Target, a putative TetR-family transcriptional regulator from Gammaproteobacteria: MRDAEQTRQKILEISADEIHKHGFTATSLSAILQRCKVSKGALYHHFPNKMELGYAVFEEIYTPMFLALWQPAVEVDDPIAGLSEFFKLMSTESSCEEVVCGCPLNNLCQEMSAIDEGFRLRILNMQQQLNQLIAINLQRVSAQLRPDIDFSQVAYFIVASFHGSSSLSKSSQNKELFSKVINELCQYIANLRNG

Starting antibody Fv: VH: EVKLLESGGGLVKPGGSLKLSCTASGIGSTASYVSWVRQIPEKRLEWVASIMVFGYASYPDSVAGRFTISRDNVRNILYLQMSSLRSEDTALYYCARSRTLDYWGQGTLVTVSS VL: DIVMTQAAFSNPVTLGTSASISCRSTKSLRLFYWIDNLYWYLQKPGQSPQLLIYQVSRRFSGVPNRFSSSGSGTDFTLRISRVEAEDVGVYYCAQDLFWPRTFGGGTKLEIK

Co-folded model of the target and the binder:
């Protein structure tokens, strides 16, 4: 019983790494089996096919990681400073390999949204959760911000700008470009304050 | 300022039930993610339940099926319904706000003994 | 579950000197988004825990800059420069990357 749960978790974690590095379509079950050192039968016991494995990776690995990453950035006393510090930390602490791999959510959105409805709906749901997380926390400090801000639209812009930065940096393989685009995003965020 | 206050702790026999409450007040006290964390005296902290503003709840295996977290978003009250209590559930129970656990209450003591 | 390991006691320190507290995790806490998911809390005598540092290097609002944290992957250190009397208490590290969230056993800071 505990060995089966450990095997399932190992498959999920290794699959998450493979999908992040290579994309869902290019990730092979044989490569996952080789890294996991599990039989084909053991994998199919837990996941009937590659799509179900992909959905489980998204729901059980990526989604909790996105929340763990983004919630601390905004669920602070000053979410403007929190977001700016969050993005600056990403730009300074990322390795070149991490910049090339990009953001798992953005990568899957681009790869799978037009191909598979199951992924499209899961990705949309996570994007909506992230938008709401940012919007709610900006609204909490609205007295300190310019009037008439549409918090949902600002939240979508922040996420879109970050994902665009990740995409540009991925193709250029250029960490300095990532940092430069992030600096512009941080200036936009700072300009949400009054005055 | 954010203030959290737990209540509802007490002495209960093994197999019994108890319902804890946590009230949150102050500017900025609303959070999308709220948690219960317990501490056995002079021992480590243990996360026991979390709930998102939309009602999605999460528990570690040690309490799953025995504890139920819930929230009243209008009144800003967090609850923990505990059942099938065991002696190892004896602890000081804190509520904490946000994913970072940035604000904590003072704790309410639950003692499970015969 | 991810085990967070801390020594139960720091070496006693003299007021005004530096202290270091170590934390080790059984798995890398490196997020895919380039940030390690490590937290530090302080529990002063008779008080509830308070957040000091999140995501390794980010000090929570109101925390003095004499508190700093470093490390990556599995090994992390909290450093307190110029230790003051009010720094006495138990320091906990924690992770919130892998379900379930887990805390270290705590390290008690002692003054000579």
């Amino acid at each position: 019983m505990r060995d089966a749960e450990q095997t399932r978790q190992k498959i999920l974690e290794i699959s998450a790494d493979e999908i992040h590095k290579h994309g869902f379509t290019a990730t092979s079950l044989s490569a996952i089996l080789q890294r996991c050192k599990v039989s084909k039968g053991a994998l199919y016991h837990h996941f009937p096919n590659k799509m179900e494995l992909g959905y489980a990776v998204f729901e059980e690995i990526y989604t909790p990681m996105f929340l763990a990453l983004w919630q601390p950035a905004v669920e602070v006393d000053d979410p403007i400073a929190g977001l700016s510090e969050f993005f600056k930390l990403m730009s300074t602490e990322s390795s070149c390999e991490e910049v090339v791999c990009g953001c798992p959510l953005n990568n899957l959105c681009q790869e799978m949204s037009a191909i598979d409805e199951g992924f499209r709906l899961r990705i949309l749901n996570m994007q909506q959760q992230l938008n709401q997380l940012i919007a709610i926390n900006l609204q909490r400090v609205s007295a300190q911000l310019r009037p008439d801000i549409d918090f949902s639209q600002v939240a979508y812009f922040i996420v879109a700008s970050f994902h665009g930065s990740s995409s540009l940096s991925k193709s250029s393989q250029n960490k300095e470009l990532f940092s430069k685009v992030i600096n512009e995003l941080c200036q936009y965020i700072a300009n949400l304050r009054n005055g | 300022e954010v203030k959290l206050l737990e209540s509802g702790g007490g002495l209960v026999k093994p197999g019994g039930s108890l319902k804890l409450s946590c009230t949150a007040s102050g500017i900025g006290s609303t959070a999308s993610y709220v948690s219960w964390v317990r501490q056995i005296p002079e021992k480590r902290l243990e996360w026991v339940a979390s709930i998102m503003v939309f009602g999605y709840a999460s528990y570690p295996d040690s309490v799953a099926g025995r504890f139920t977290i819930s929230r009243d978003n209008v009144r800003n009250i967090l609850y923990l319904q505990m059942s099938s209590l065991r002696s190892e559930d004896t602890a000081l129970y804190y509520c904490a706000r946000s994913r970072t656990l940035d604000y904590w209450g003072q704790g309410t003591l639950v003692t499970v003994s015969s | 579950d991810i085990v967070m390991t801390q020594a139960a006691f720091s070496n006693p320190v003299t007021l005004g000197t530096s202290a270091s507290i170590s934390c080790r995790s059984t798995k890398s806490l490196r997020l895919f988004y380039w940030i390690d998911n490590l937290y530090w809390y302080l529990q002063k005598p008779g008080q509830s825990p308070q957040l000091l540092i999140y995501q390794v290097s980010r000090r929570f609002s109101g925390v003095p800059n004499r508190f700093s944290s470093s490390g990556s992957g599995t090994d992390f250190t909290l450093r307190i420069s110029r230790v003051e009397a009010e720094d006495v208490g138990v320091y906990y590290c924690a992770q919130d990357l892998f379900w379930p969230r887990t805390f270290g056993g705590g390290t008690k800071l002692e003054i000579k």

The site was largely helical, with nonpolar M65, L69, F86, L89 and M90, and a stretch from Q71 to the acidic loop residues E75 and D77. Heavy- and light-chain residues carry the prefixes H: and L:, target residues carry none, and numbering is sequential along each chain. All structures and outcomes were computed, and none was confirmed by experiment. Each round was compared with the best design so far, called the reference.

Round 1 replaced Y with K at position L:33 in CDR-L1, where the ring had rested against M90, C103 and F162. The predicted verdict for binding was severe impairment. No reliable pose emerged, perhaps because a charge was costly among these nonpolar side chains. The starting design remained the reference.

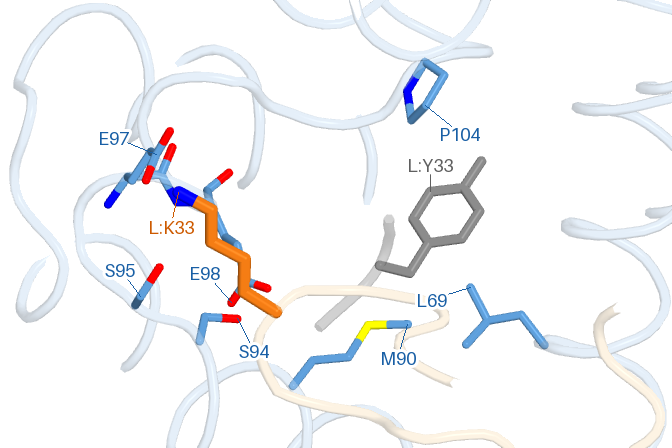
Y to K at L:33, laid onto the earlier design's pose near M90, S94 and E98, with the old side chain gray, the new one orange and target residues blue. Each close-up shows one of several predicted models, with close polar atoms joined by dashes; the discussion ignores those that don't recur across predictions.

Round 2 combined Y to E at position H:33, W to Y at L:34 and R to L at L:58. H:Y33 had grazed Q71 and E75. L:W34 had touched M90, S94, G102 and F162 and hydrogen-bonded to the E98 backbone. L:R58 had lain along F86 and L89, salt-bridged E85 and bonded to the G82 backbone. The variant's predicted engagement with the target intensified, and it became the reference. H:E33 hydrogen-bonded to Q71, L:Y34 kept M90 and S94, and L:L58 lay against E85 and L89. The new bond may have helped, but no replacement was tested alone.

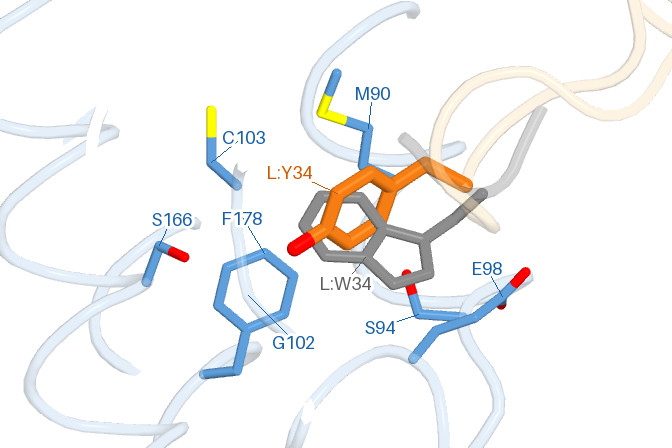
W to Y at L:34, with M90, S94, E98 and G102.

Round 3 changed A to I at position H:31, a CDR-H1 residue with no consistent target contact. Introducing it raised predicted binding greatly, and it was carried forward. H:I31 packed against I136 and R140, probably because the longer branched side chain could reach nonpolar surface, including the arginine's hydrocarbon stem. H:R97 also lost an unfavorable approach to R140, though the H:S32 hydrogen bond to E75 disappeared.

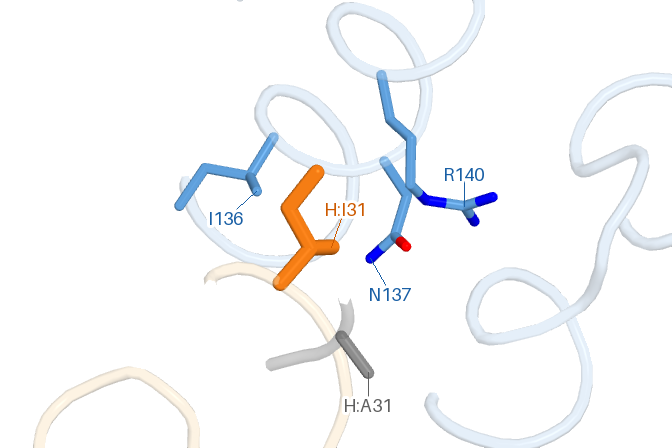
A to I at H:31, with I136, N137 and R140.

Round 4 made R to I at position H:97, S to I at L:57 and L to P at L:97. H:R97 had salt-bridged D77, L:S57 had brushed L89, and L:L97 had packed against M65. The computed verdict was a large impairment, and the reference stood. L:I57 settled against L89 and L:P97 against P64, M65 and A68, but H:I97 made no lasting contact and H:I31 left R140. Losing the salt bridge plausibly outweighed the added packing, although proline could also have strained CDR-L3.

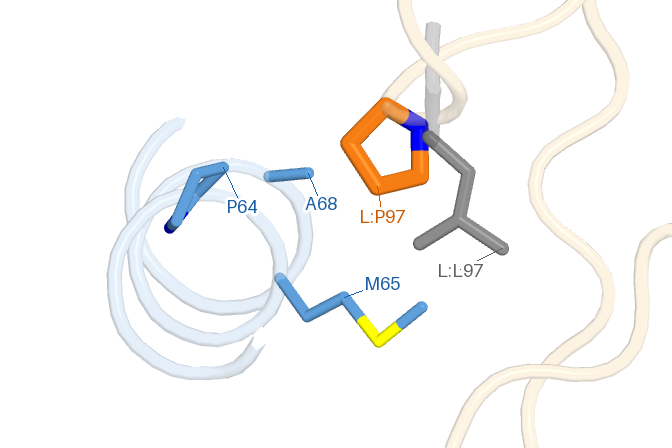
L to P at L:97, with P64, M65 and A68.

Round 5 tried G to T at position H:28, which had only skimmed R140. Modelled engagement faded, and the glycine stayed. Threonine skimmed R140 too, so the contacts did not explain the result.

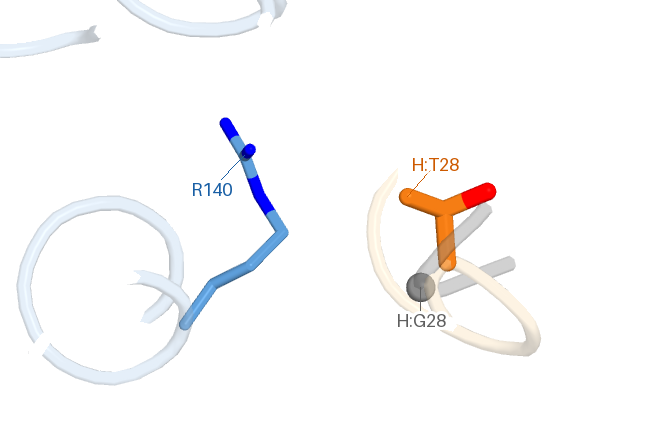
G to T at H:28, with R140.

Round 6 paired S to F at position H:32 with R to L at H:99. H:S32 had grazed E75. H:R99, in CDR-H3, had lain across A68, Q71 and P72, with hydrogen bonds to Q71 and, through its backbone, to E75. Introducing the pair lowered predicted binding sharply, and it was dropped. The pose shifted, H:F32 still only grazed E75, and H:L99 kept just its packing on Q71 and P72. L:R30 also let go of the E93 backbone. Leucine's lack of a polar tip may have contributed.

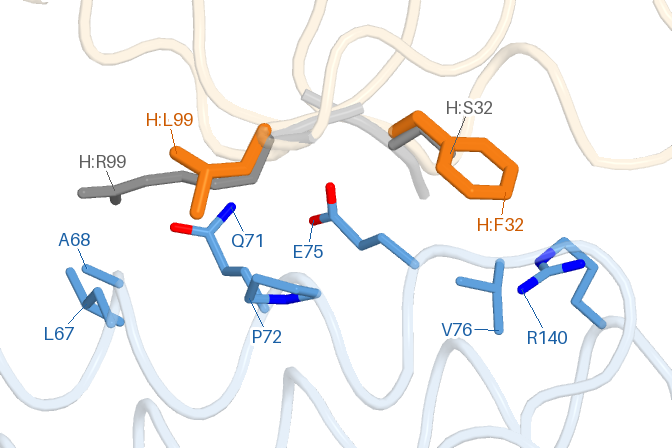
R to L at H:99 and S to F at H:32, with A68, Q71, P72 and E75.

Round 7 changed Y to F at position H:103, whose tyrosine had leaned on D77 and hydrogen-bonded to it. The predicted verdict was impairment, and the tyrosine was kept. H:F103 hardly reached D77. Since only the hydroxyl had been removed, its bond to the carboxylate was the likely source of the difference.

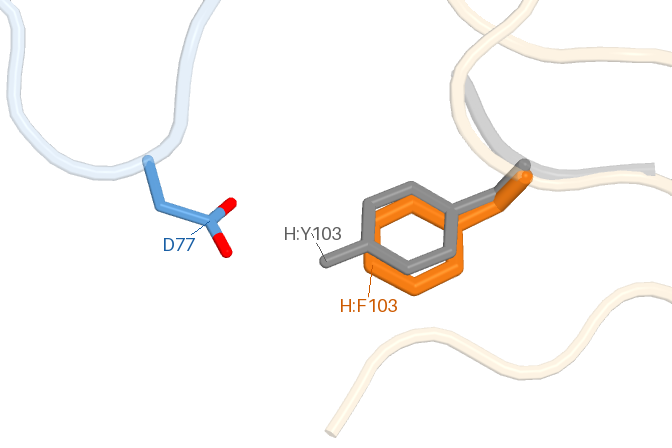
Y to F at H:103, with D77.

Round 8 brought I to Y at position H:31, R to Y at H:99 and Y to N at H:103. The old residues had engaged, respectively, I136 and R140, the stretch from A68 to E75, and D77. Predicted engagement fell steeply, leaving the reference unchanged. The model found no dependable pose. Disturbing several heavy-chain anchors at once was probably too much, though their shares could not be separated.

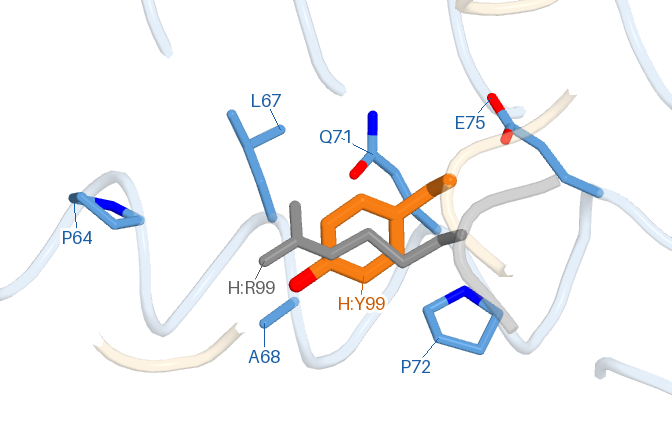
R to Y at H:99, with A68, Q71, P72 and E75.

Round 9 made Y to D at position L:39 and Y to V at framework position L:54. Both rings had brushed P72, and L:Y54 also E85. Introducing these lowered computed binding greatly, and neither was kept. No credible pose formed. Such light contacts did not account for the loss; the rings may instead have supported the antibody's own loops.

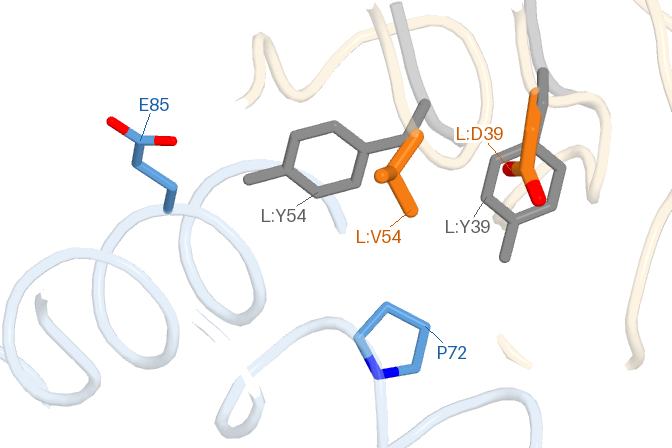
Y to V at L:54 and Y to D at L:39, with P72 and E85.

Round 10 replaced I with W at position L:35, which had nestled among L69, F86, L89 and M90. The modelled verdict for binding was impairment, so isoleucine stayed. L:W35 reached F66 but gave up L89, while L:Y34 lost S94 and E98 and L:L97 lost M65. The bulky indole seemed to fit this hydrophobic patch only by displacing neighboring residues.

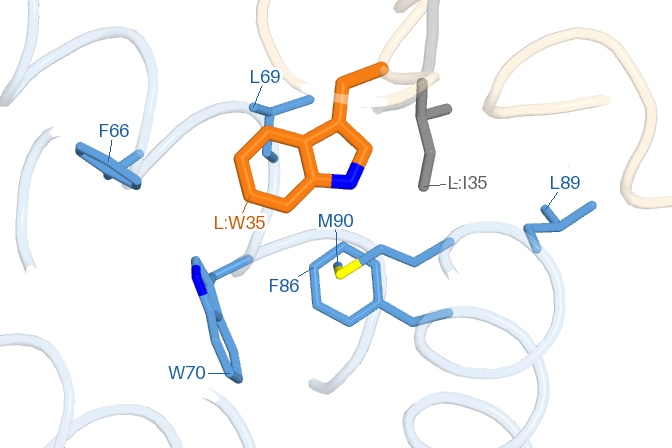
I to W at L:35, with F66, L69, F86, L89 and M90.

Round 11 combined N to L at position L:37, Y to D at L:54 and Q to M at L:55. All had made only glancing contact: L:N37 with A68, L:Y54 with P72 and E85, and L:Q55 with A68, L69, P72 and L89. Predicted engagement weakened drastically, and the reference held. No trustworthy pose was available to explain why. As in round 9, L:Y54 had been removed, which suggested a supporting role without isolating it.

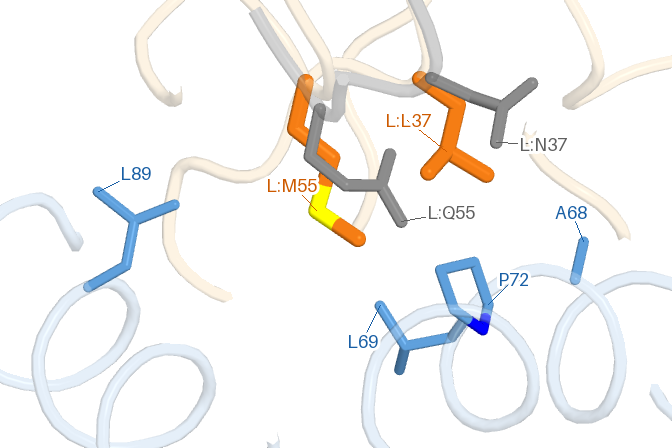
Q to M at L:55 and N to L at L:37, with A68, L69, P72 and L89.

Round 12 made I to N at position H:31 and E to H at H:33. H:I31 had packed against I136 and R140, and H:E33 had hydrogen-bonded to Q71 and, by its backbone, to E75. Introducing them lowered predicted binding markedly, and both were discarded. H:N31 kept only I136, and H:H33 merely brushed Q71 and E75. Reduced nonpolar packing and the lost hydrogen bonds probably both counted.

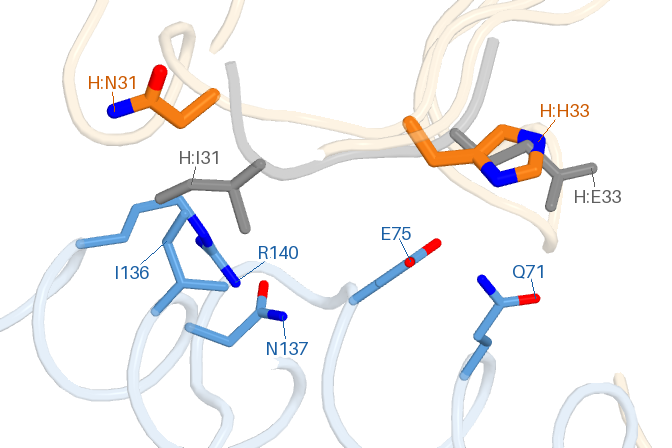
I to N at H:31 and E to H at H:33, with Q71, E75, I136 and R140.

Round 13 changed L to V at position L:31 and Y to G at L:33. In the reference, L:L31 had touched M65, and L:Y33 had come to lie against F66 and L69. The predicted verdict was improvement, and the variant became the reference. L:V31 covered M65 and L69, while L:G33 formed a backbone-to-backbone hydrogen bond with S95. Smaller residues may have let CDR-L1 reseat, though neither could be credited alone. The ring at L:33 was dispensable here, consistent with lysine itself having been the trouble in round 1.

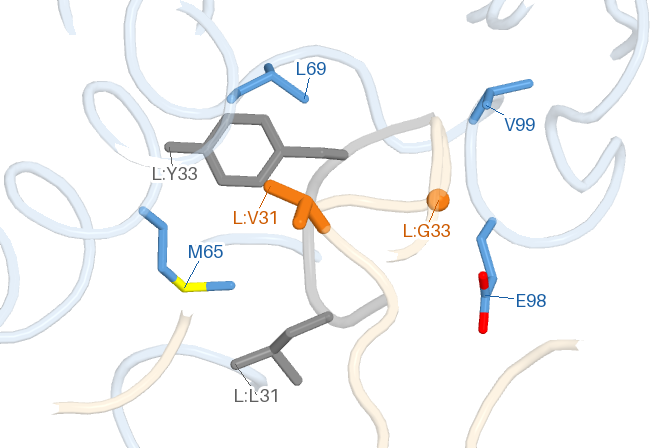
Y to G at L:33 and L to V at L:31, with the earlier binder laid onto the new pose beside M65, L69, E98 and V99.

Round 14 paired S to G at position H:98 with R to L at H:99. H:S98 had rested on E75, and H:R99 had spanned A68, Q71 and P72, bonding to Q71 and E75. Computed engagement faded severely, and the reference was retained. H:G98 scarcely met E75. H:L99 preserved the packing and the backbone bond to E75 but lost the bond to Q71, and new hydrogen bonds from L:Y34 to S166 and L:Q55 to the L69 backbone did not compensate. The missing Q71 bond and a looser loop were plausible causes.

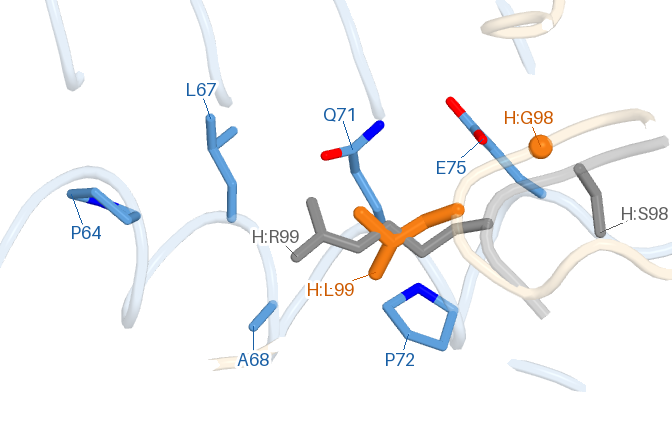
R to L at H:99 and S to G at H:98, with A68, Q71, P72 and E75.

The best design overall came from round 13. It carried H:I31, H:E33, L:V31, L:G33, L:Y34 and L:L58, had a confidently modelled interface, and was predicted to bind far better than the start.

Final antibody Fv: VH: EVKLLESGGGLVKPGGSLKLSCTASGIGSTISEVSWVRQIPEKRLEWVASIMVFGYASYPDSVAGRFTISRDNVRNILYLQMSSLRSEDTALYYCARSRTLDYWGQGTLVTVSS VL: DIVMTQAAFSNPVTLGTSASISCRSTKSLRVFGYIDNLYWYLQKPGQSPQLLIYQVSLRFSGVPNRFSSSGSGTDFTLRISRVEAEDVGVYYCAQDLFWPRTFGGGTKLEIK

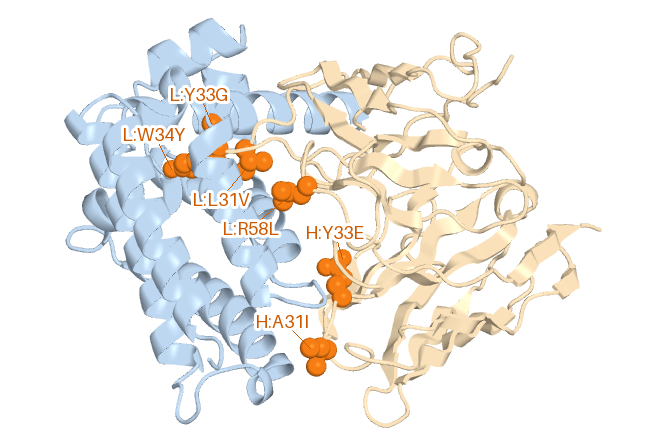
The whole final complex, with the target pale blue, the binder pale orange and side chains that differ from the start as orange spheres.

Against this target, the predictions favored a largely hydrophobic CDR-L1: branched aliphatic L:V31 and L:I35 over M65, L69, F86, L89 and M90, aromatic L:F32 by Y62 and F66, L:Y34 by M90 and F162, and glycine at L:33 beside S95. On the heavy chain they favored isoleucine at H:31 toward I136 and R140, hydrogen-bonding H:E33 and H:R99 at Q71, and H:R97 and the H:Y103 hydroxyl at D77. They disfavored lysine at L:33, tryptophan at L:35, threonine at H:28 and removal of polar partners for Q71 or D77. Every variant lacking H:R99 or L:Y54 was also predicted to bind far worse, though always alongside other replacements.